# Fitting a nanobody to a cyanobacterial metal-responsive regulator

A surface of helices and short loops, where leucines and tyrosines lie among lysines, glutamates and glutamines, poses an awkward chemical problem. A binder must cover nonpolar atoms without stripping polar groups of water and leaving them unpartnered. Here that surface belongs to a heavy metal-responsive transcriptional regulator from Cyanophyceae, possibly one domain of it, and the binder is a nanobody (VHH) of 124 residues.

Target sequence: MKIGELSSKSQVPIKTIRYYEEIGLLPVPERTEGHFRLFPSETIERLLFIKRLQMLGLSLQEVKECLAVFDRGELPCAELRVKLERHIKATDLQIQELTALRQQLYDTLQNWDENPQPQANIICPNLQI

Starting nanobody: QVQLQESGGGLEQAGDSLRLSCAASGLFFSLYAMGWFRQAPGKEREFVAYIDSDGGITYYTNSVKGRFTISRDNAKNTVYLQMNSLKPEDTAVYYCARQKLGGDPVEEEDYDYWGQGTQVTVSS

Predicted complex (target, then binder):
């Protein structure tokens, strides 16, 4: 199919399809005698796979690595699982940091003195511990 | 909340080099691809360069290929744009932006946080 039909069926903009081709996420398509690119119908699923992984936060380099496994005739499932597990762990660490910050904020307010007295060289008496 | 602050802009002569920096605040910087855009006076903002979240893939608009290099340091939450062989046509306000997950690299609508911009002026 020509790039315009591929864009319509995949809902991926033409500029993005050309970009993915340039960075090696798509195989080089065959050309007609008129020099138009012809994409196999399998390219629709490939574009959707790229978009699904990007929505999960994988980098295009990580997506490219998974596609390389598939292009060798192997299922990329084990490779993908490893990458997803790394992203889960990285996300869990960030959640833990936010949870700790939230608790510090809560603890700071737990003993808040609503009638603080001025103290020499102290900006806020409630923040001394 | 994500805040982006560009720095390093200035006045240069044609043929000179300049390095822009973009400091990001907030969490999850390393999960997101980043882009540089620019806006010349009286023109629409245009895509300049893209780097994916781990730095493994970069992409450039044609007019800067071979002259500009985008890079990132995820430990410092910082994106850089090294601009070599500057031309008067490179004169613009340069913006750093964070791409939405699943966004298109060259579409500015697919970037959700933007810096205030830094001015780059190149005299002939």
């Amino acid at each position: 199919m020509k790039i315009g039909e591929l864009s319509s069926k995949s809902q991926v903009p033409i500029k993005t399809i050309r970009y993915y081709e340039e960075i090696g996420l798509l195989p080089v398509p065959e050309r007609t005698e008129g020099h138009f690119r012809l994409f196999p119908s399998e390219t629709i699923e490939r574009l959707l796979f790229i978009k699904r992984l990007q929505m999960l936060g994988l980098s295009l380099q990580e997506v490219k690595e998974c596609l390389a496994v598939f292009d060798r005739g192997e299922l990329p499932c084990a490779e993908l699982r490893v990458k997803l597990e790394r992203h889960i762990k990285a996300t869990d660490l960030q959640i833990q940091e936010l949870t700790a910050l939230r608790q510090q904020l809560y603890d700071t307010l737990q003993n808040w003195d609503e009638n603080p007295q001025p103290q020499a060289n102290i900006i806020c008496p409630n923040l001394q511990i | 909340q994500v805040q982006l602050q560009e720095s390093g802009g200035g006045l240069e002569q044609a043929g000179d080099s300049l390095r822009l920096s973009c400091a990001a605040s907030g969490l999850f910087f390393s999960l997101y691809a980043m882009g540089w855009f620019r806006q010349a006076p009286g023109k629409e903002r245009e895509f300049v360069a893209y780097i994916d979240s781990d730095g493994g893939i970069t992409y450039y608009t044609n007019s800067v290929k071979g002259r500009f290099t985008i890079s990132r340091d995820n430990a410092k939450n910082t994106v850089y744009l090294q601009m070599n062989s500057l031309k008067p046509e490179d004169t613009a306000v340069y913006y750093c932006a964070r791409q939405k997950l699943g966004g298109d690299p060259v579409e500015e609508e697919d970037y959700d946080y933007w810096g205030q911009g830094t001015q780059v002026t190149v005299s002939s």

All structures and binding outcomes here are computed predictions, not measurements. Residues are numbered sequentially along each chain, not by an antibody scheme. Each candidate is made from the best design so far, the current lead, and compared with it. The first lead is the starting nanobody, which cannot be placed reliably on the target.

## 1. Asp104Tyr

Asp104Tyr, in the binder's CDR3, is predicted to strengthen binding. With aspartate there is no dependable model of the complex, whereas the tyrosine settles against the target's Val12, Pro13 and Thr16. These residues offer mostly nonpolar surface, which probably suits a broad aromatic ring better than a small, strongly hydrated carboxylate. The candidate becomes the current lead.

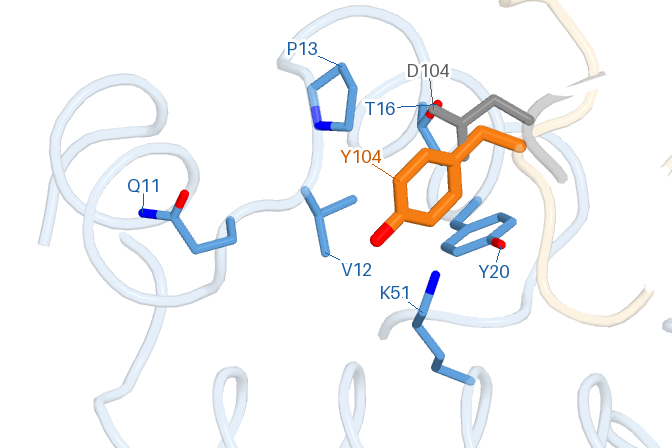
Asp104Tyr near the target's Val12, Pro13 and Thr16, with the old side chain in gray, the new one in orange and target residues in blue. In every panel, a dashed line is a polar contact in that particular model; some don't hold up in repeat predictions, and the text doesn't count them.

## 2. Val106Gln

Val106Gln, also in CDR3, is predicted to be tolerated, with no clear gain. Valine and glutamine both lie against the target's Lys15, and the new amide finds no hydrogen-bond partner. Elsewhere, the binder's Leu101 gains contact with the target's Gly57. The lead keeps valine.

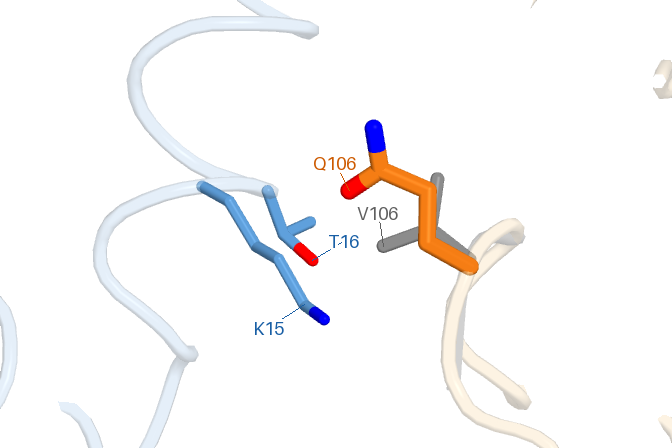
Val106Gln beside the target's Lys15 and Thr16.

## 3. Phe28Glu

The CDR1 change Phe28Glu ranks about level with the current lead. Phenylalanine rests on the target's Gln94, and its backbone forms a hydrogen bond to that residue, while glutamate only grazes it. Losing these interactions at no evident cost suggests that they contribute little. The change is not kept.

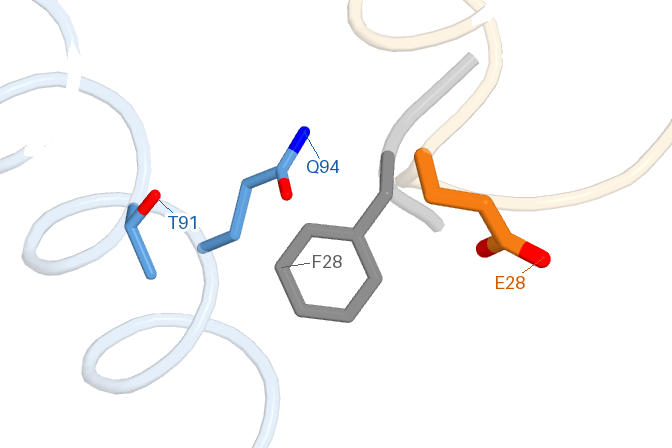
Phe28Glu near the target's Thr91 and Gln94.

## 4. Tyr59Pro

Tyr59Pro, in CDR2, is expected to leave affinity about the same. Proline keeps the original contact with the target's Tyr19, although the binder's Tyr50 and Pro105 lose theirs. Meanwhile, the binder's Asp52 meets the target's Leu60 and hydrogen-bonds to its backbone, and the backbone of the binder's Tyr60 bonds to Tyr19. Gains and losses may cancel, and the lead stands.

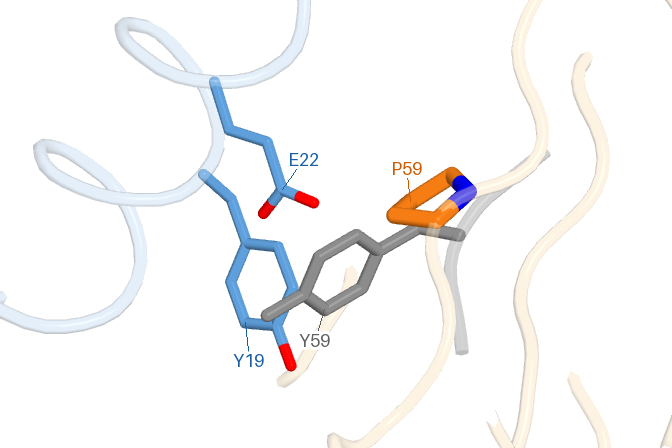
Tyr59Pro alongside the target's Tyr19 and Glu22.

## 5. Tyr50Val

Shrinking another CDR2 residue with Tyr50Val is predicted to be tolerated. Tyrosine touches the target's Tyr19 and Leu60, while valine scarcely reaches Tyr19. The binder's Asp52 again gains contact with Leu60 and a hydrogen bond to its backbone, which may compensate. With no net advantage, the lead retains tyrosine.

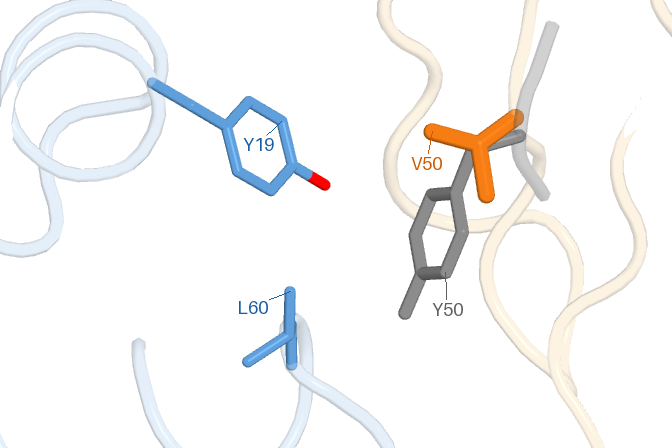
Tyr50Val with the target's Tyr19 and Leu60.

## 6. Ile57Lys

Ile57Lys, in CDR2, is predicted to weaken binding. Isoleucine nestles against the target's Ile23, Leu60 and Gln61, but with lysine the complex can no longer be modelled reliably. A likely reason is that a flexible, charged chain is a poor substitute for a branched hydrocarbon on this largely nonpolar patch. Isoleucine stays.

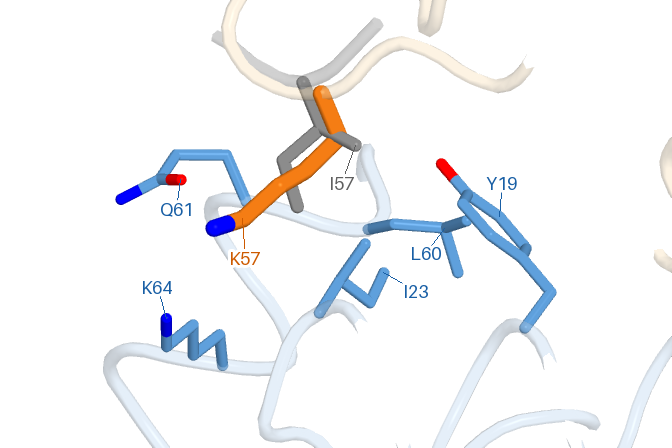
Ile57Lys among the target's Ile23, Leu60, Gln61 and Lys64.

## 7. Tyr104Val

The candidate carrying Tyr104Val in CDR3 ranks lower than the current lead. Tyrosine spans the target's Val12, Pro13 and Thr16, whereas valine, like the original aspartate, leaves the binder's placement uncertain. Removing the negative charge therefore seems insufficient, and the ring's reach and flat surface probably matter too. Tyrosine is retained.

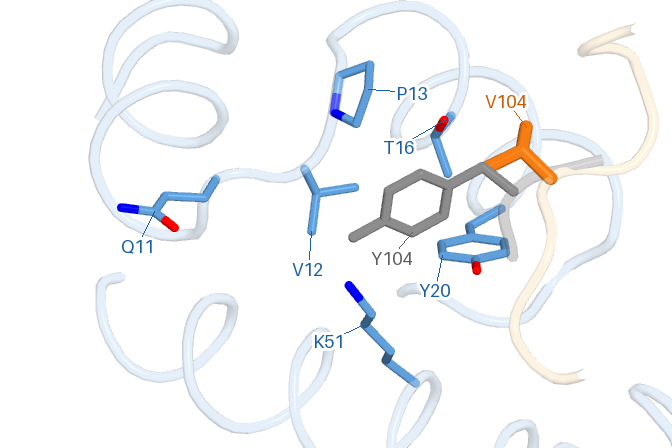
Tyr104Val by the target's Val12, Pro13 and Thr16.

## 8. Tyr59Ile

With Tyr59Ile in CDR2, the nanobody is expected to be a much stronger binder. Tyrosine contacts only the target's Tyr19, while isoleucine engages both Tyr19 and Ile23. The binder's Val106 also comes to rest on Tyr19, as its Tyr50 and Pro105 lose contact with that ring.

Neither tyrosine nor proline at this position engages Ile23. The benefit thus plausibly comes from a branched shape that fits both target residues, extending the nonpolar cluster around the binder's Ile57. This candidate becomes the current lead.

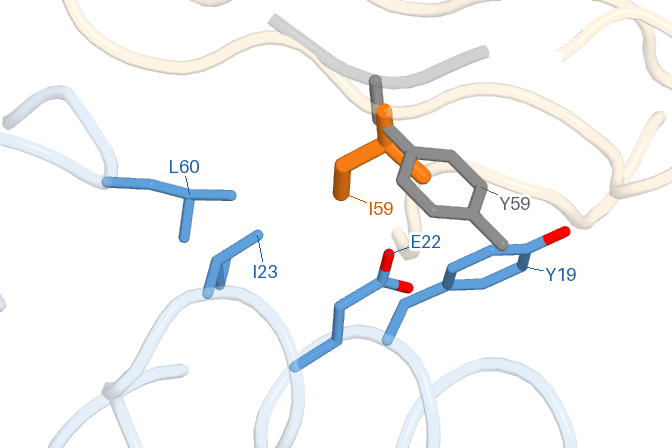
Tyr59Ile near the target's Tyr19, Ile23 and Leu60.

## 9. Gly103Tyr

Gly103Tyr, in CDR3, is expected to reduce affinity. Both residues merely brush the target's Gln54. The binder's Asp52 and Tyr104 even gain hydrogen bonds, to the backbone of the target's Leu60 and Gln11 respectively, so the contacts do not explain the decline. The loop may need glycine's conformational freedom, and the lead keeps it.

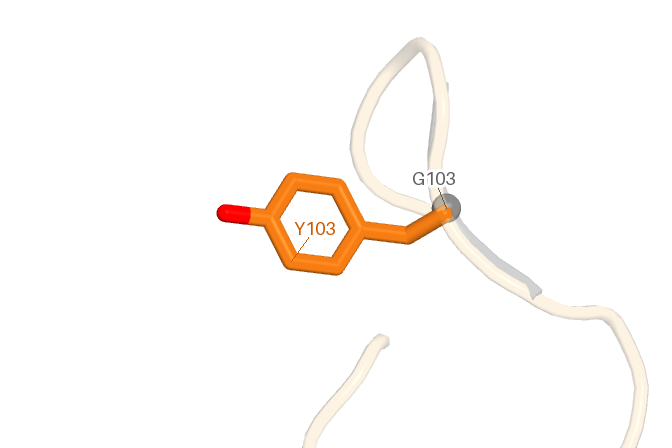
Gly103Tyr, with no target residue near enough to be drawn.

## 10. Asp52Leu

The CDR2 change Asp52Leu is predicted to be severely damaging. Aspartate lies against the target's Ser59 and hydrogen-bonds to the backbone of its Gln61, and with leucine no trustworthy binding arrangement emerges. Leucine has a similar branching pattern but cannot accept a hydrogen bond, so it would probably cover a backbone amide without satisfying it. The change is discarded.

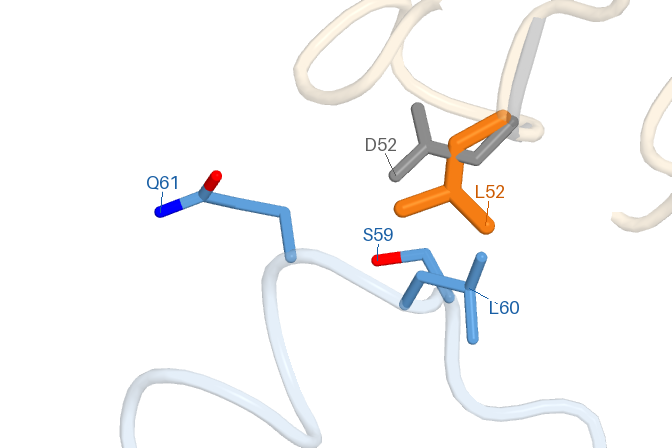
Asp52Leu, with the variant laid onto the earlier design's pose, beside the target's Ser59, Leu60 and Gln61.

## 11. Val106Gln

Made on the lead that now carries Ile59, the CDR3 change Val106Gln is predicted to be advantageous. Valine touches only the target's Tyr19, whereas the longer glutamine runs along Lys15, Thr16 and Tyr19 and hydrogen-bonds to Thr16. This apparently outweighs the loss of a backbone-to-backbone hydrogen bond between the binder's Gly102 and the target's Gln54, and of the contact between the binder's Pro105 and the target's Tyr20.

The same change was neutral in candidate 2, and the two backgrounds differ only at binder position 59. Isoleucine there seems to shift the interface so that the amide can find a partner. The candidate becomes the current lead.

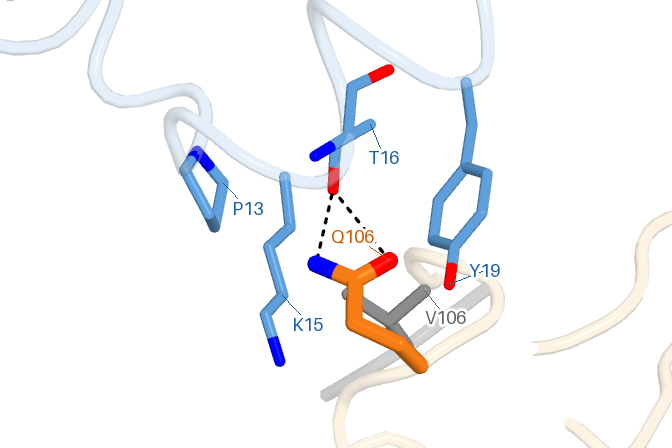
Val106Gln with the target's Lys15, Thr16 and Tyr19.

## 12. Leu101His

Leu101His, in CDR3, makes little difference to predicted binding. Histidine covers the target's Met55 and Gly57 just as leucine does, and the backbone hydrogen bond between the binder's Gly102 and the target's Gln54 returns. This spot appears to accept either an aliphatic chain or a polar ring of similar bulk. Leucine remains in the lead.

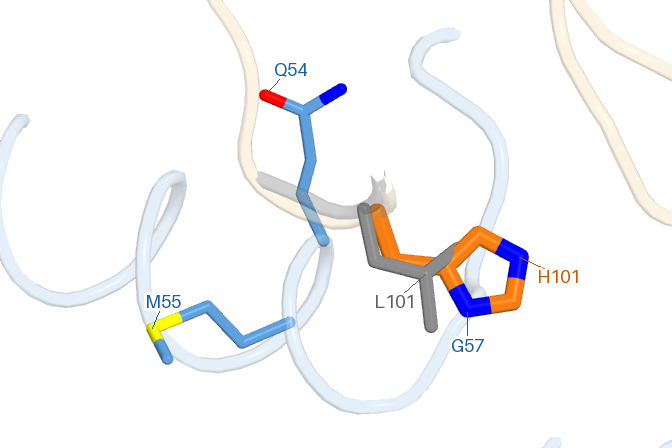
Leu101His near the target's Gln54, Met55 and Gly57.

## 13. Ser53Asn

Ser53Asn, in CDR2, ranks neither clearly higher nor lower. Serine hardly meets the target's Ser59, while asparagine lies against it and hydrogen-bonds to the backbone of the target's Gly57 and Ser59. However, the binder's Leu101 loses contact with Gly57. That loss, or the cost of displacing water from the polar groups, may offset the new bonds. The change is not carried forward.

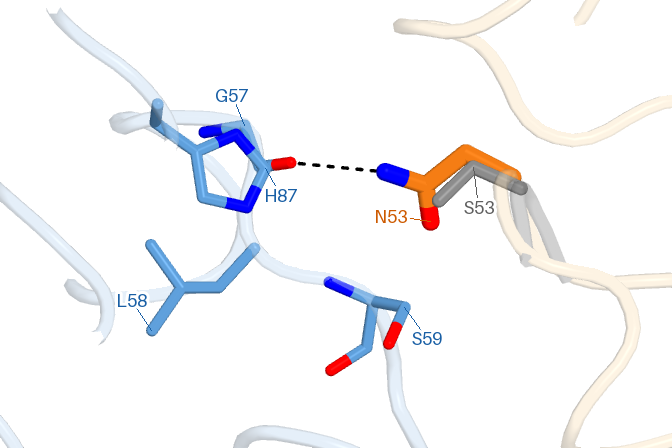
Ser53Asn beside the target's Gly57, Leu58 and Ser59.

## 14. Phe28Thr

In CDR1, Phe28Thr is predicted to be tolerated. In the current lead, phenylalanine leans on the target's Gln94 and Leu98, while threonine makes only glancing contact with Gln94. Together with the glutamate result, this suggests that the ring is dispensable. The lead is unchanged.

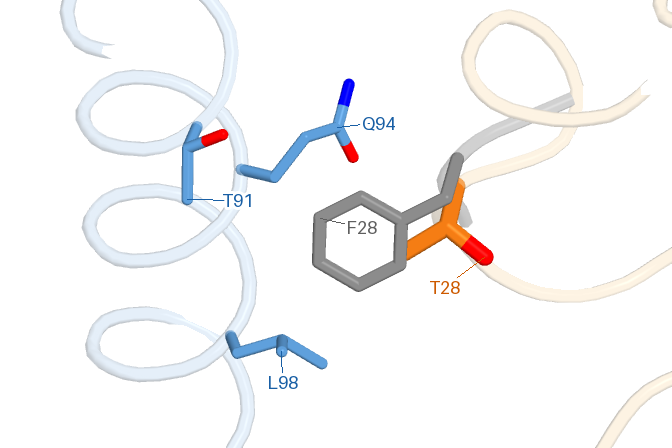
Phe28Thr near the target's Gln94 and Leu98.

## 15. Gly102Tyr

Gly102Tyr, in CDR3, is predicted to weaken binding sharply. The glycine backbone hydrogen-bonds to the target's Lys51. Tyrosine gives up that bond and lies against the target's Gln54 and Met55, while the binder's Leu101 loses its hold on Met55 and Gly57. The ring seems to crowd out its neighbor and disturb the loop's fit. Glycine stays.

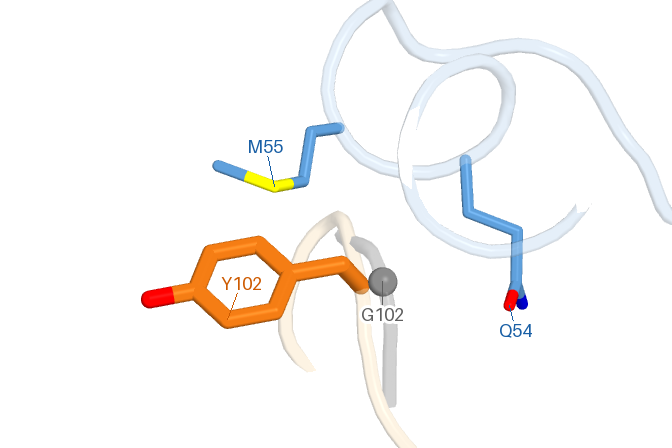
Gly102Tyr against the target's Gln54 and Met55.

## 16. Tyr50Leu

The CDR2 change Tyr50Leu is expected to have little effect on affinity. Tyrosine touches the target's Leu60, whereas leucine makes no persistent target contact, and the binder's Pro105 regains contact with the target's Tyr19. As with valine, the interface appears to manage without this ring. The lead keeps tyrosine.

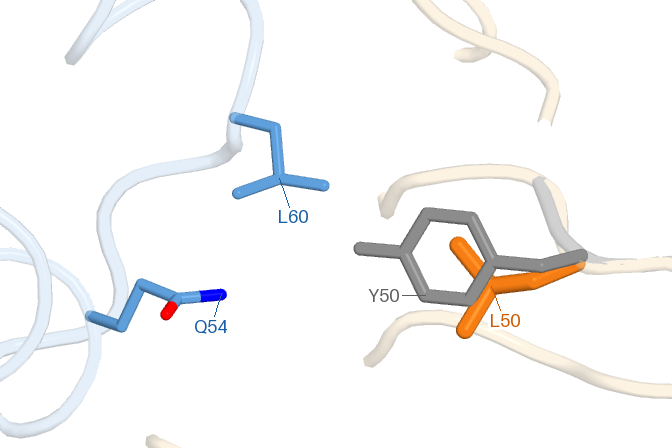
Tyr50Leu with the target's Gln54 and Leu60.

## The resulting design

The best design overall is candidate 11, which carries Tyr59Ile, Asp104Tyr and Val106Gln. It ranks far higher than the starting nanobody, although its predicted interface is only moderately confident.

Final nanobody: QVQLQESGGGLEQAGDSLRLSCAASGLFFSLYAMGWFRQAPGKEREFVAYIDSDGGITIYTNSVKGRFTISRDNAKNTVYLQMNSLKPEDTAVYYCARQKLGGYPQEEEDYDYWGQGTQVTVSS

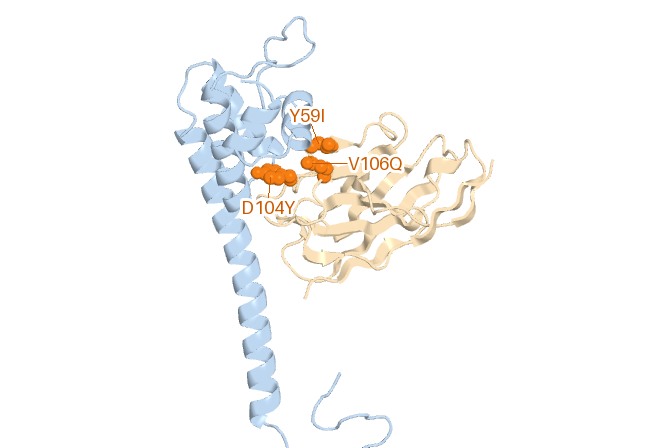
The whole final complex, with the target in pale blue, the binder in pale orange and the side chains changed by Tyr59Ile, Asp104Tyr and Val106Gln as orange spheres.

## What this target asks of a binder

The predictions favor an interface carried by CDR2 and CDR3. In CDR2, they favor branched nonpolar side chains: Ile57 and Ile59 together cover the target's Tyr19, Ile23 and Leu60. Beside them, the binder's Asp52 supplies a small hydrogen-bond acceptor, which in the final model engages the backbone of the target's Leu60 and Gln61.

In CDR3, they favor a large aromatic residue at 104, over the target's Val12, Pro13, Thr16 and Lys51. With Ile59 in place, they also favor glutamine at 106, which is long enough to lie along the target's helix and polar enough to bond to its Thr16.

Binder positions 28, 50, 53 and 101 accept the alternatives tried without clear predicted gain. The final model also has a salt bridge from the binder's framework Lys65 to the target's Glu22, and places the binder's Asp54 near the like-charged Glu62 of the target, but no candidate tests either pairing.

The predictions argue against a positive charge at binder position 57, a nonpolar replacement for Asp52, a small side chain at 104, and bulky rings in place of Gly102 or Gly103.